# Editing an antibody Fv against a GIY-YIG domain-containing protein

The target was a GIY-YIG domain-containing protein from Bacteroidota, possibly a single domain of it: MRKTQELLAELEKYENKGRFQFRINDVLSLVCNIPIRKDYSGLYAFYSENKELVYVGISGREGSEGNIIHRKDGLRGRFLTGKQFGQRRSISLPIQMKLDGISTLEIHWFVTCGDNAKDIPRPIEKAIIEMFKLENNGKRPKWNKRD

The starting Fv, with its heavy and light chains each numbered sequentially: VH: QVQLQQSGADLVRPGASVKLSCTASGFTLTGFYMHWVKQRPEQGLEWIGRIDPKNGNTKYAPKFQDKATLTADTSSNTAYLQLSSLTSEDTAVYYCGRRNVYISWGQGTTLTVSS VL: DIVMTQSQKLMSTSVGDRVSITCKASQIRLFSGAWYQQKPGQSPKPLIYLAFMRATGVPDRFTGSGSGTDFTLTINNVQSDDLADYFCLQRYGGTVTFGAGTKLELK

Computed backbone of the complex, before any changes:
Amino acid sequence: MRKTQELLAELEKYENKGRFQFRINDVLSLVCNIPIRKDYSGLYAFYSENKELVYVGISGREGSEGNIIHRKDGLRGRFLTGKQFGQRRSISLPIQMKLDGISTLEIHWFVTCGDNAKDIPRPIEKAIIEMFKLENNGKRPKWNKRD
Amino acid sequence: QVQLQQSGADLVRPGASVKLSCTASGFTLTGFYMHWVKQRPEQGLEWIGRIDPKNGNTKYAPKFQDKATLTADTSSNTAYLQLSSLTSEDTAVYYCGRRNVYISWGQGTTLTVSS
Amino acid sequence: DIVMTQSQKLMSTSVGDRVSITCKASQIRLFSGAWYQQKPGQSPKPLIYLAFMRATGVPDRFTGSGSGTDFTLTINNVQSDDLADYFCLQRYGGTVTFGAGTKLELK
């Protein structure tokens, strides 16, 4: 996985970015360091302790005129309250981590559209998933469901 | 419908200045970086610069730093390229472009500088 | 500053062929690269962004690839409608740099 790692590394160009760890027994909202900003949209990537990309997700969508439409509570709100595996992440992530033998997630986040950046996140998410598929026999990241 | 409508062809004399316009319809300029490029016959595209219409901040290619001035008027949803001290080297087609994940260009404005 | 080099100015091909157009960046990350198509009298049309992603409406016979500083646009099953100029470009640090272009013509 060389080109997927290169694409992910290029996200470090964004000024507003960060990372945190989530362990099965953590309270998600307490460990999450994504800023509280309604006008931030972007991307988050989850890694297992083995440094494997297991998920990529976004907050914010492209409006009909190509403009950004931020989620109600921005990137942080979408991350904390979003559903994954049929339930809010605060509930579903520990369960799925246990099922998959993952004890710690490393979560990286990037504000791709905010104060100093104007990039719609979905094309970036799509590029990451497509490159991952090219390098992994057509398979998506473990926690990314099919389109 | 998203569209960039550029001002019409212009014929000017050397030494003059010109201001080319690029009016957006179907979207609001302040959401996007706006780029300008120059294309002369038998030559490639040259990037002139870009503007953030929200705050007026600009970046220019070094070649154009003393030639071009980019402005935007959010009330008219229009970006402008001003070119000063015109010479025959400024004869070209000029495109404005809206940057999103890629740049989408207007139809171009042909500028002819002739003595 | 970044220099984008397209070493082939002109390439001759036949309908049905596979053609590869190359571009070399003096530096910069692979995934800042893009490809544009331009026909006479028209504005440039986006083909490829993020080095390998097709823009909306671009047929899948156009593919982008690259490694390090080298970008490649590949056109499979060339059609007569594909005869045009092709430009690479790179966006980095808020700037844009273009390659000089490669003209694709029928032999």

All structures and binding outcomes described here were computed, and none was measured.

Variant 1. Upon the edits light R29L and L30R, the complex was predicted to form more readily, and this variant became the working design. Both positions lie in CDR-L1. Light position 29 only grazed target E10, before and after. Light L30 had made a backbone hydrogen bond to target E10, whereas R30 rested against target A9 and bonded to its backbone. Nearby, light S32 gained a hydrogen bond to target E10, although light F31 stopped packing against it. Arginine may suit this glutamate-rich helix better from position 30, but the two edits were not tested separately.

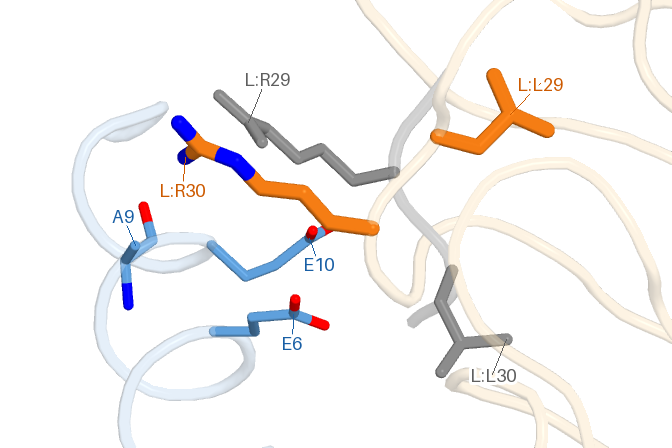
Light L30R and R29L beside target E6, A9 and E10, with old side chains in gray, new ones in orange and target residues in blue. Only one of the repeated predictions is pictured each time, with dashes for its possible hydrogen bonds; the text follows the consensus of the predictions, so the two can differ.

Variant 2. Computed against the working design, light M53L was negative for binding and was set aside. In CDR-L2, the methionine had lain across target K126, A127 and E130, while the leucine reached only A127. Contacts also shifted in CDR-H3, where heavy N100 left target I120 for E62 and G66. With these neighbors, including the bulky light F52, the shorter, branched side chain seemed to cover less of the target helix.

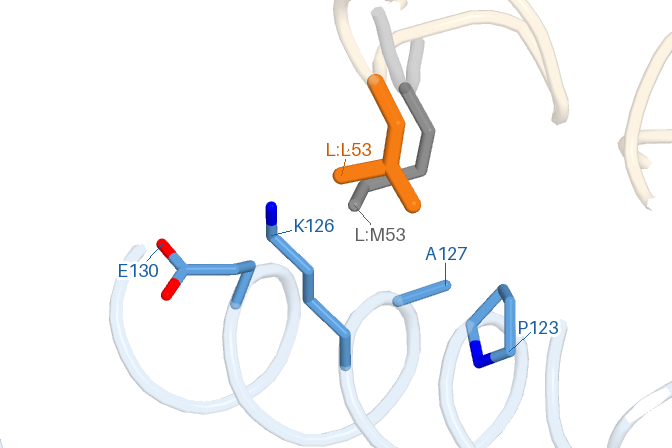
Light M53L with target P123, K126, A127 and E130.

Variant 3. With heavy V101N and light F31L, predicted binding moved upward, and both edits were carried forward. In CDR-H3, heavy V101 had touched target D119, P123 and I124. The asparagine sat against target D119 and I120 and hydrogen-bonded to the I120 backbone, something a valine side chain cannot do. Light F31 had spanned target K3, E6, L7 and M131, with a backbone bond to E10, but the smaller leucine kept only L7. The new polar contact in the heavy chain is a plausible source of the gain, though neither edit can be credited alone.

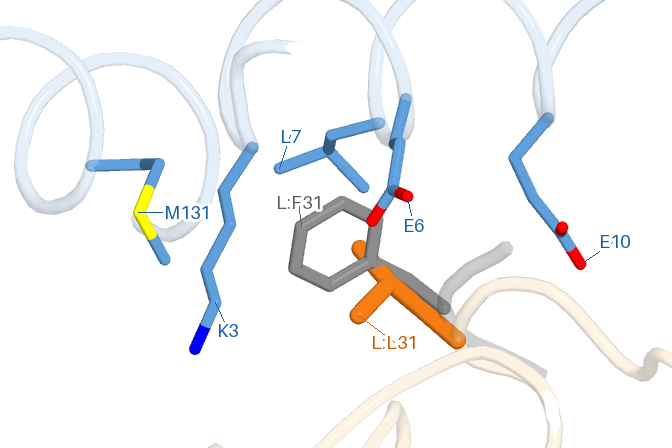
Light F31L with target K3, E6, L7, E10 and M131.

Variant 4. The modeled complex suggested that heavy F27Y and F32G greatly loosened binding, so the working design stayed as it was. In CDR-H1, heavy Y27 made fuller contact with target E65 than the phenylalanine had. However, heavy F32 had covered target G66 and N67, and the glycine merely brushed K118. The backbone bond from heavy T30 to target K118 disappeared, as did the salt bridge from heavy R99 to target D119. Replacing a ring with flexible glycine probably removed both a contact surface and support for the surrounding loops, although F27Y may have contributed.

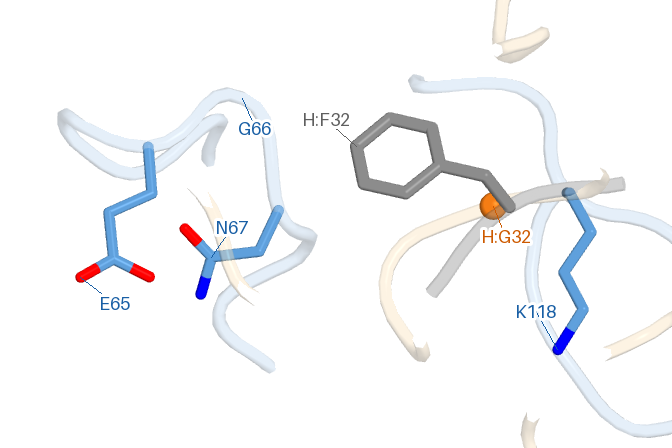
Heavy F32G with target E65, G66, N67 and K118.

Variant 5. For heavy Y33F with light F52P, predicted affinity held about steady, and neither edit was kept. Heavy Y33 had hydrogen-bonded to the backbone of target N116 and leaned on K118. Phenylalanine, lacking the hydroxyl, lost the bond but lay along target N116, A117 and K118. At light position 52, proline kept target A127 and exchanged M131 for E130. The losses and gains may have roughly canceled.

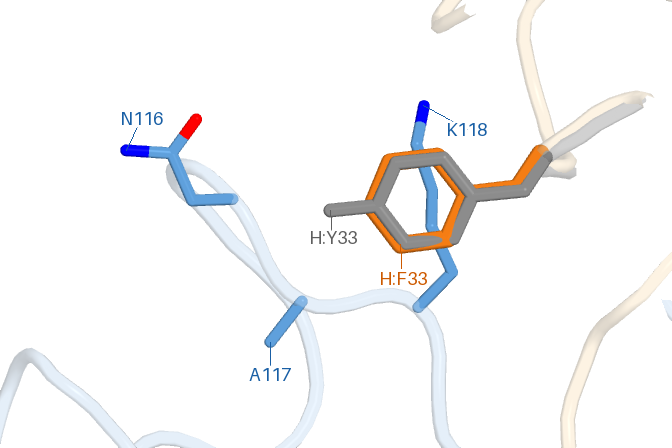
Heavy Y33F with target N116, A117 and K118.

Variant 6. After light G33Y, the complex was expected to form more readily, and the edit joined the working design. Neither glycine nor tyrosine made a lasting target contact from this CDR-L1 position, so the benefit appeared to be indirect. Nearby, light R30 gained packing and a salt bridge with target E6, plus a backbone bond to E10, while light S67 lost its bond to target E6. The tyrosine may have filled space within the antibody and steadied the loop against the acidic helix.

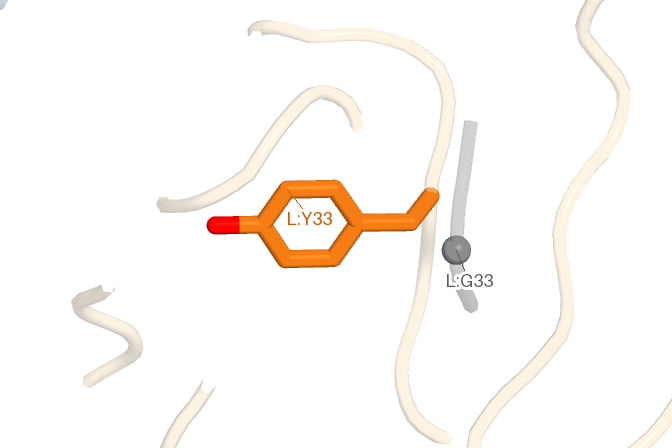
Light G33Y, with no target residue near enough to be drawn.

Variant 7. Heavy Y33R with light L50I gave a negative computed outcome for binding, and the pair was dropped. Heavy R33 preserved the hydrogen bond to the target N116 backbone but no longer lay against K118. An aromatic ring can cradle the hydrocarbon stem of a lysine, whereas arginine brings a like charge. In CDR-L2, light L50 had touched target P123 and I124, and isoleucine, which branches closer to the backbone, kept only P123. Either loss of packing could have mattered.

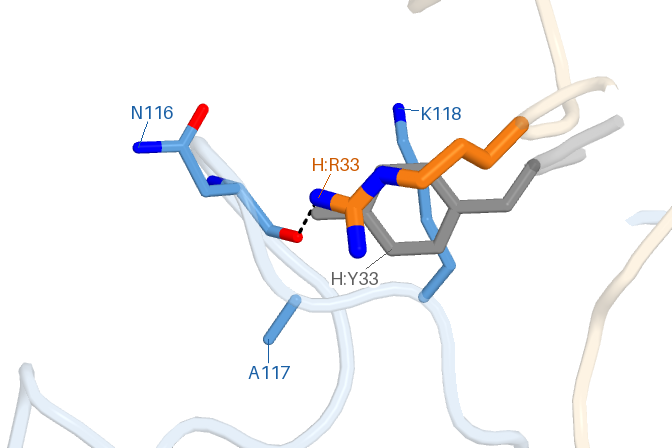
Heavy Y33R with target N116, A117 and K118.

Variant 8. For heavy D52K and light R91K, the direction of predicted binding was downward, and neither was retained. Heavy D52, in CDR-H2, had formed a salt bridge with target K118. Reversing its charge broke that pair, though the lysine found hydrogen bonds to target N116 and the D115 backbone. Light R91, in CDR-L3, had bridged to target D119 despite sitting near the positive K13, while the shorter lysine only skimmed K13. Heavy T30 also lost its backbone bond to target K118. The new hydrogen bonds apparently did not make up for the lost charge pairing.

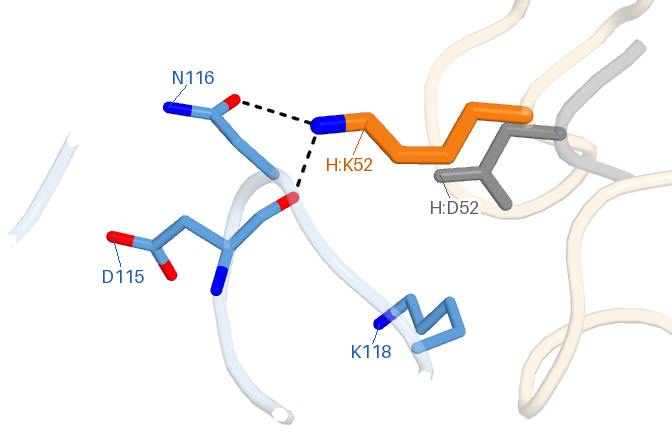
Heavy D52K with target D115, N116 and K118.

Variant 9. Modeling suggested that light F52L and M53L together tightened binding, and both entered the working design. Light L52 touched target A127, E130 and M131, just as the phenylalanine had. Light L53 kept the methionine's contacts with target K126 and A127 and added P123. M53L alone had been unfavorable in variant 2, so its effect seemed to depend on its surroundings. A smaller neighbor may have let it settle against the helix, but F52L could also have supplied the gain itself, and other edits had been adopted in between.

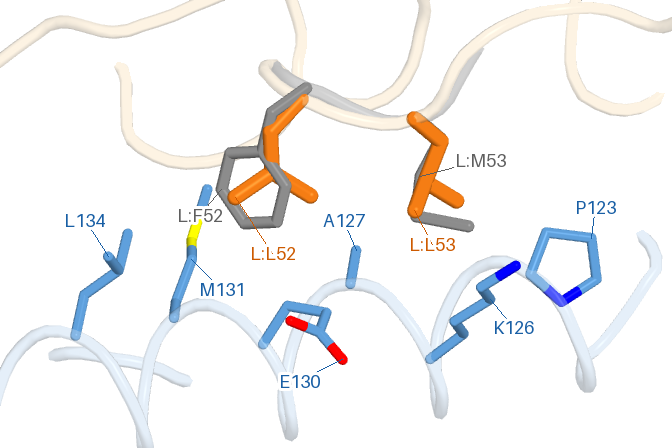
Light F52L and M53L with target P123, K126, A127, E130, M131 and L134.

Variant 10. Compared with the updated working design, light L53F was computed to be negative for binding, so leucine stayed. The phenylalanine held on to target K126 and A127 but lost P123. Light Y49, a framework residue, also came away from target P123, and light L31 shifted from target M131 to L7. The rigid ring probably fitted this part of the helix less well and disturbed the packing around it.

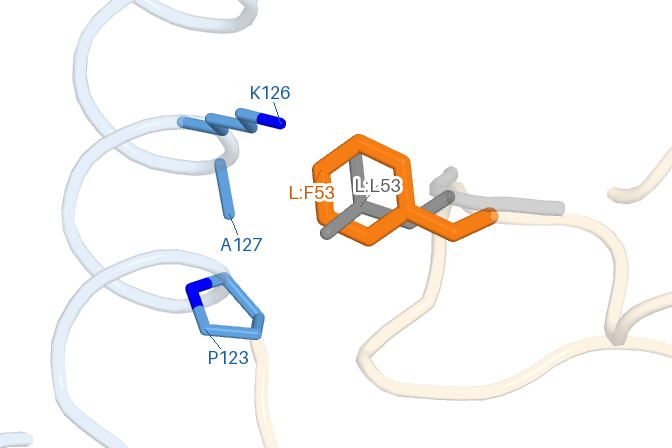
Light L53F with target P123, K126 and A127.

Variant 11. For light L29I, predicted affinity declined, and the edit was discarded. Both isomers made only glancing contact with target E10, so direct contacts did not explain the result. Nearby, light R30 and S32 lost their backbone bonds to target E10, with R30 bonding to the backbone of target A9 instead. Isoleucine's branch next to the backbone may have nudged CDR-L1 into a less favorable shape.

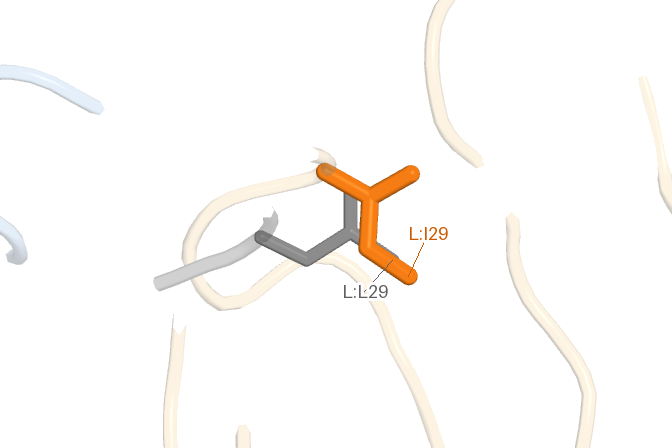
Light L29I, with the old binder laid onto the new pose and no target residue near enough to be drawn.

Variant 12. Upon heavy G26A and light Y92M, the complex was predicted to form about as readily as before, and the working design was left unchanged. Heavy position 26 remained at the fringe of target E65 with or without the methyl group. In CDR-L3, light M92 lay against target E10 and K13, as the tyrosine had. This suggested that a long, flexible side chain could stand in for the ring there.

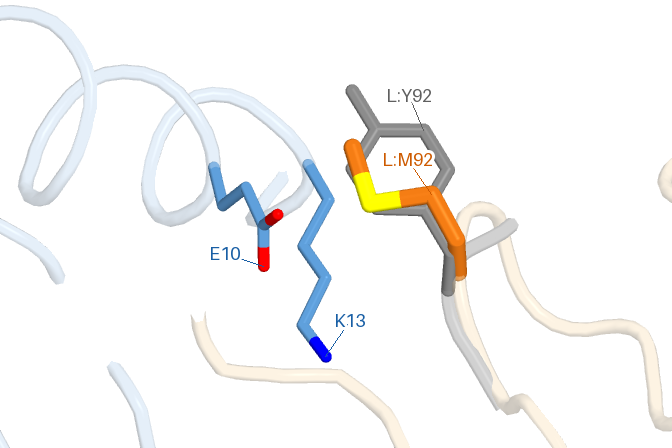
Light Y92M with target E10 and K13.

Variant 13. Light Y92S and V96L sent predicted binding downward and were not carried forward. The tyrosine's contacts with target E10 and K13 vanished with serine, while light position 96 had no stable target contact as either valine or leucine. Read alongside variant 12, this pointed to a need for reach and bulk at light position 92, although an effect of V96L inside the antibody could not be excluded.

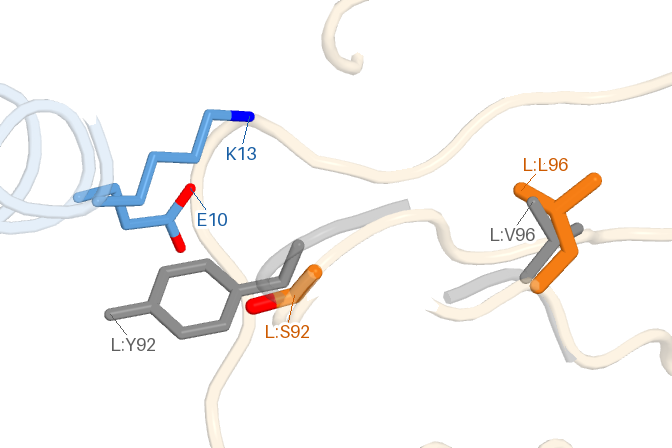
Light Y92S and V96L with target E10 and K13.

Variant 14. In the modeled complex, heavy G31R with light L53F loosened binding sharply, and the pair was rejected. Heavy G31 had scarcely reached target K118, and the arginine lay against target N67 instead. Light F53 this time kept the leucine's contacts with target P123, K126 and A127. Elsewhere, heavy N100 lost target I120, heavy N101 lost target P123, and light R30 came close to the like-charged target K3. Because L53F alone had cost less, the arginine probably added to the damage, perhaps by shifting how the Fv sat on the target.

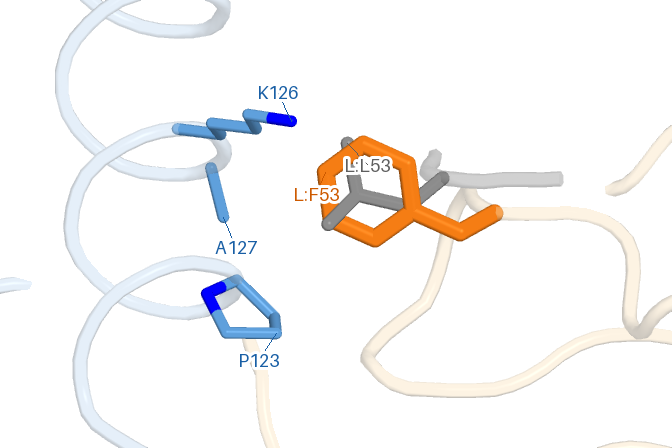
Light L53F beside target P123, K126 and A127.

Variant 15. For heavy Y33R with heavy N101Y, predicted affinity declined steeply, and neither edit was adopted. The edited residues' own contacts did not explain this. Heavy R33 kept the tyrosine's contacts with target N116 and K118, and heavy Y101 kept the asparagine's, including the bond to the target I120 backbone, while adding I124. The losses lay elsewhere: heavy T30 to target K118, heavy R99 to target D119, and heavy N100 to the target G66 backbone. The added charge and bulk may have disrupted this surrounding polar network.

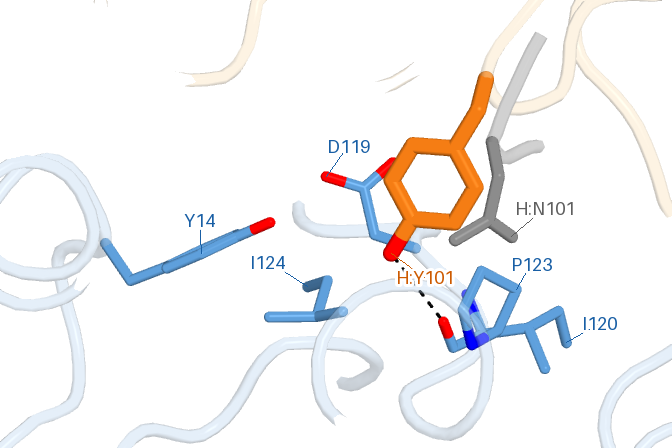
Heavy N101Y with target Y14, D119, I120, P123 and I124.

The best design overall was variant 9, which carried heavy V101N and light R29L, L30R, F31L, G33Y, F52L and M53L. It was predicted to bind far better than the starting Fv, and its interface was modeled with confidence.

Its sequence was: VH: QVQLQQSGADLVRPGASVKLSCTASGFTLTGFYMHWVKQRPEQGLEWIGRIDPKNGNTKYAPKFQDKATLTADTSSNTAYLQLSSLTSEDTAVYYCGRRNNYISWGQGTTLTVSS VL: DIVMTQSQKLMSTSVGDRVSITCKASQILRLSYAWYQQKPGQSPKPLIYLALLRATGVPDRFTGSGSGTDFTLTINNVQSDDLADYFCLQRYGGTVTFGAGTKLELK

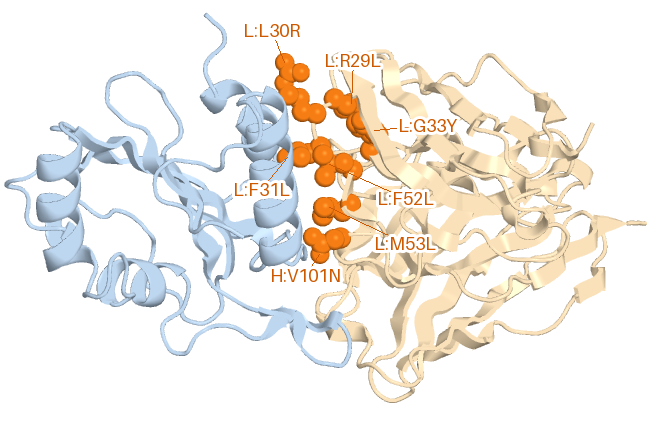
The whole final complex, with the target in pale blue, the binder in pale orange and side chains that differ from the start as orange spheres.

Along the target loop from N116 to I120, the predictions favored complementary charges and backbone hydrogen bonds. An acid at heavy 52 paired with target K118, and arginines at heavy 99 and light 91 paired with target D119. An aromatic ring at heavy 33 lay against target K118, and a compact, polar asparagine at heavy 101 bonded to the target I120 backbone. Beside this loop, the ring of heavy F32 covered target G66 and N67.

On the target helix from P123 to M131, the predictions favored medium-sized hydrophobic side chains, with leucines together at light 50, 52 and 53. Around target E10 and K13, they favored a sizable side chain at light 92 and a CDR-L1 whose backbone at light 30 to 32 could bond to E10. Light L29 and Y33 appeared to support that shape while making little or no target contact themselves.

The predictions argued against phenylalanine at light 53 and isoleucine at light 29, each tested alone. Paired edits also counted against positive charge at heavy 31, 33 or 52, lysine at light 91, isoleucine at light 50, a large ring at heavy 101, and very small residues at heavy 32 or light 92, though individual blame was less certain. Extra contact at an edited position was generally not favored when it came at the cost of the polar network around target K118 and D119.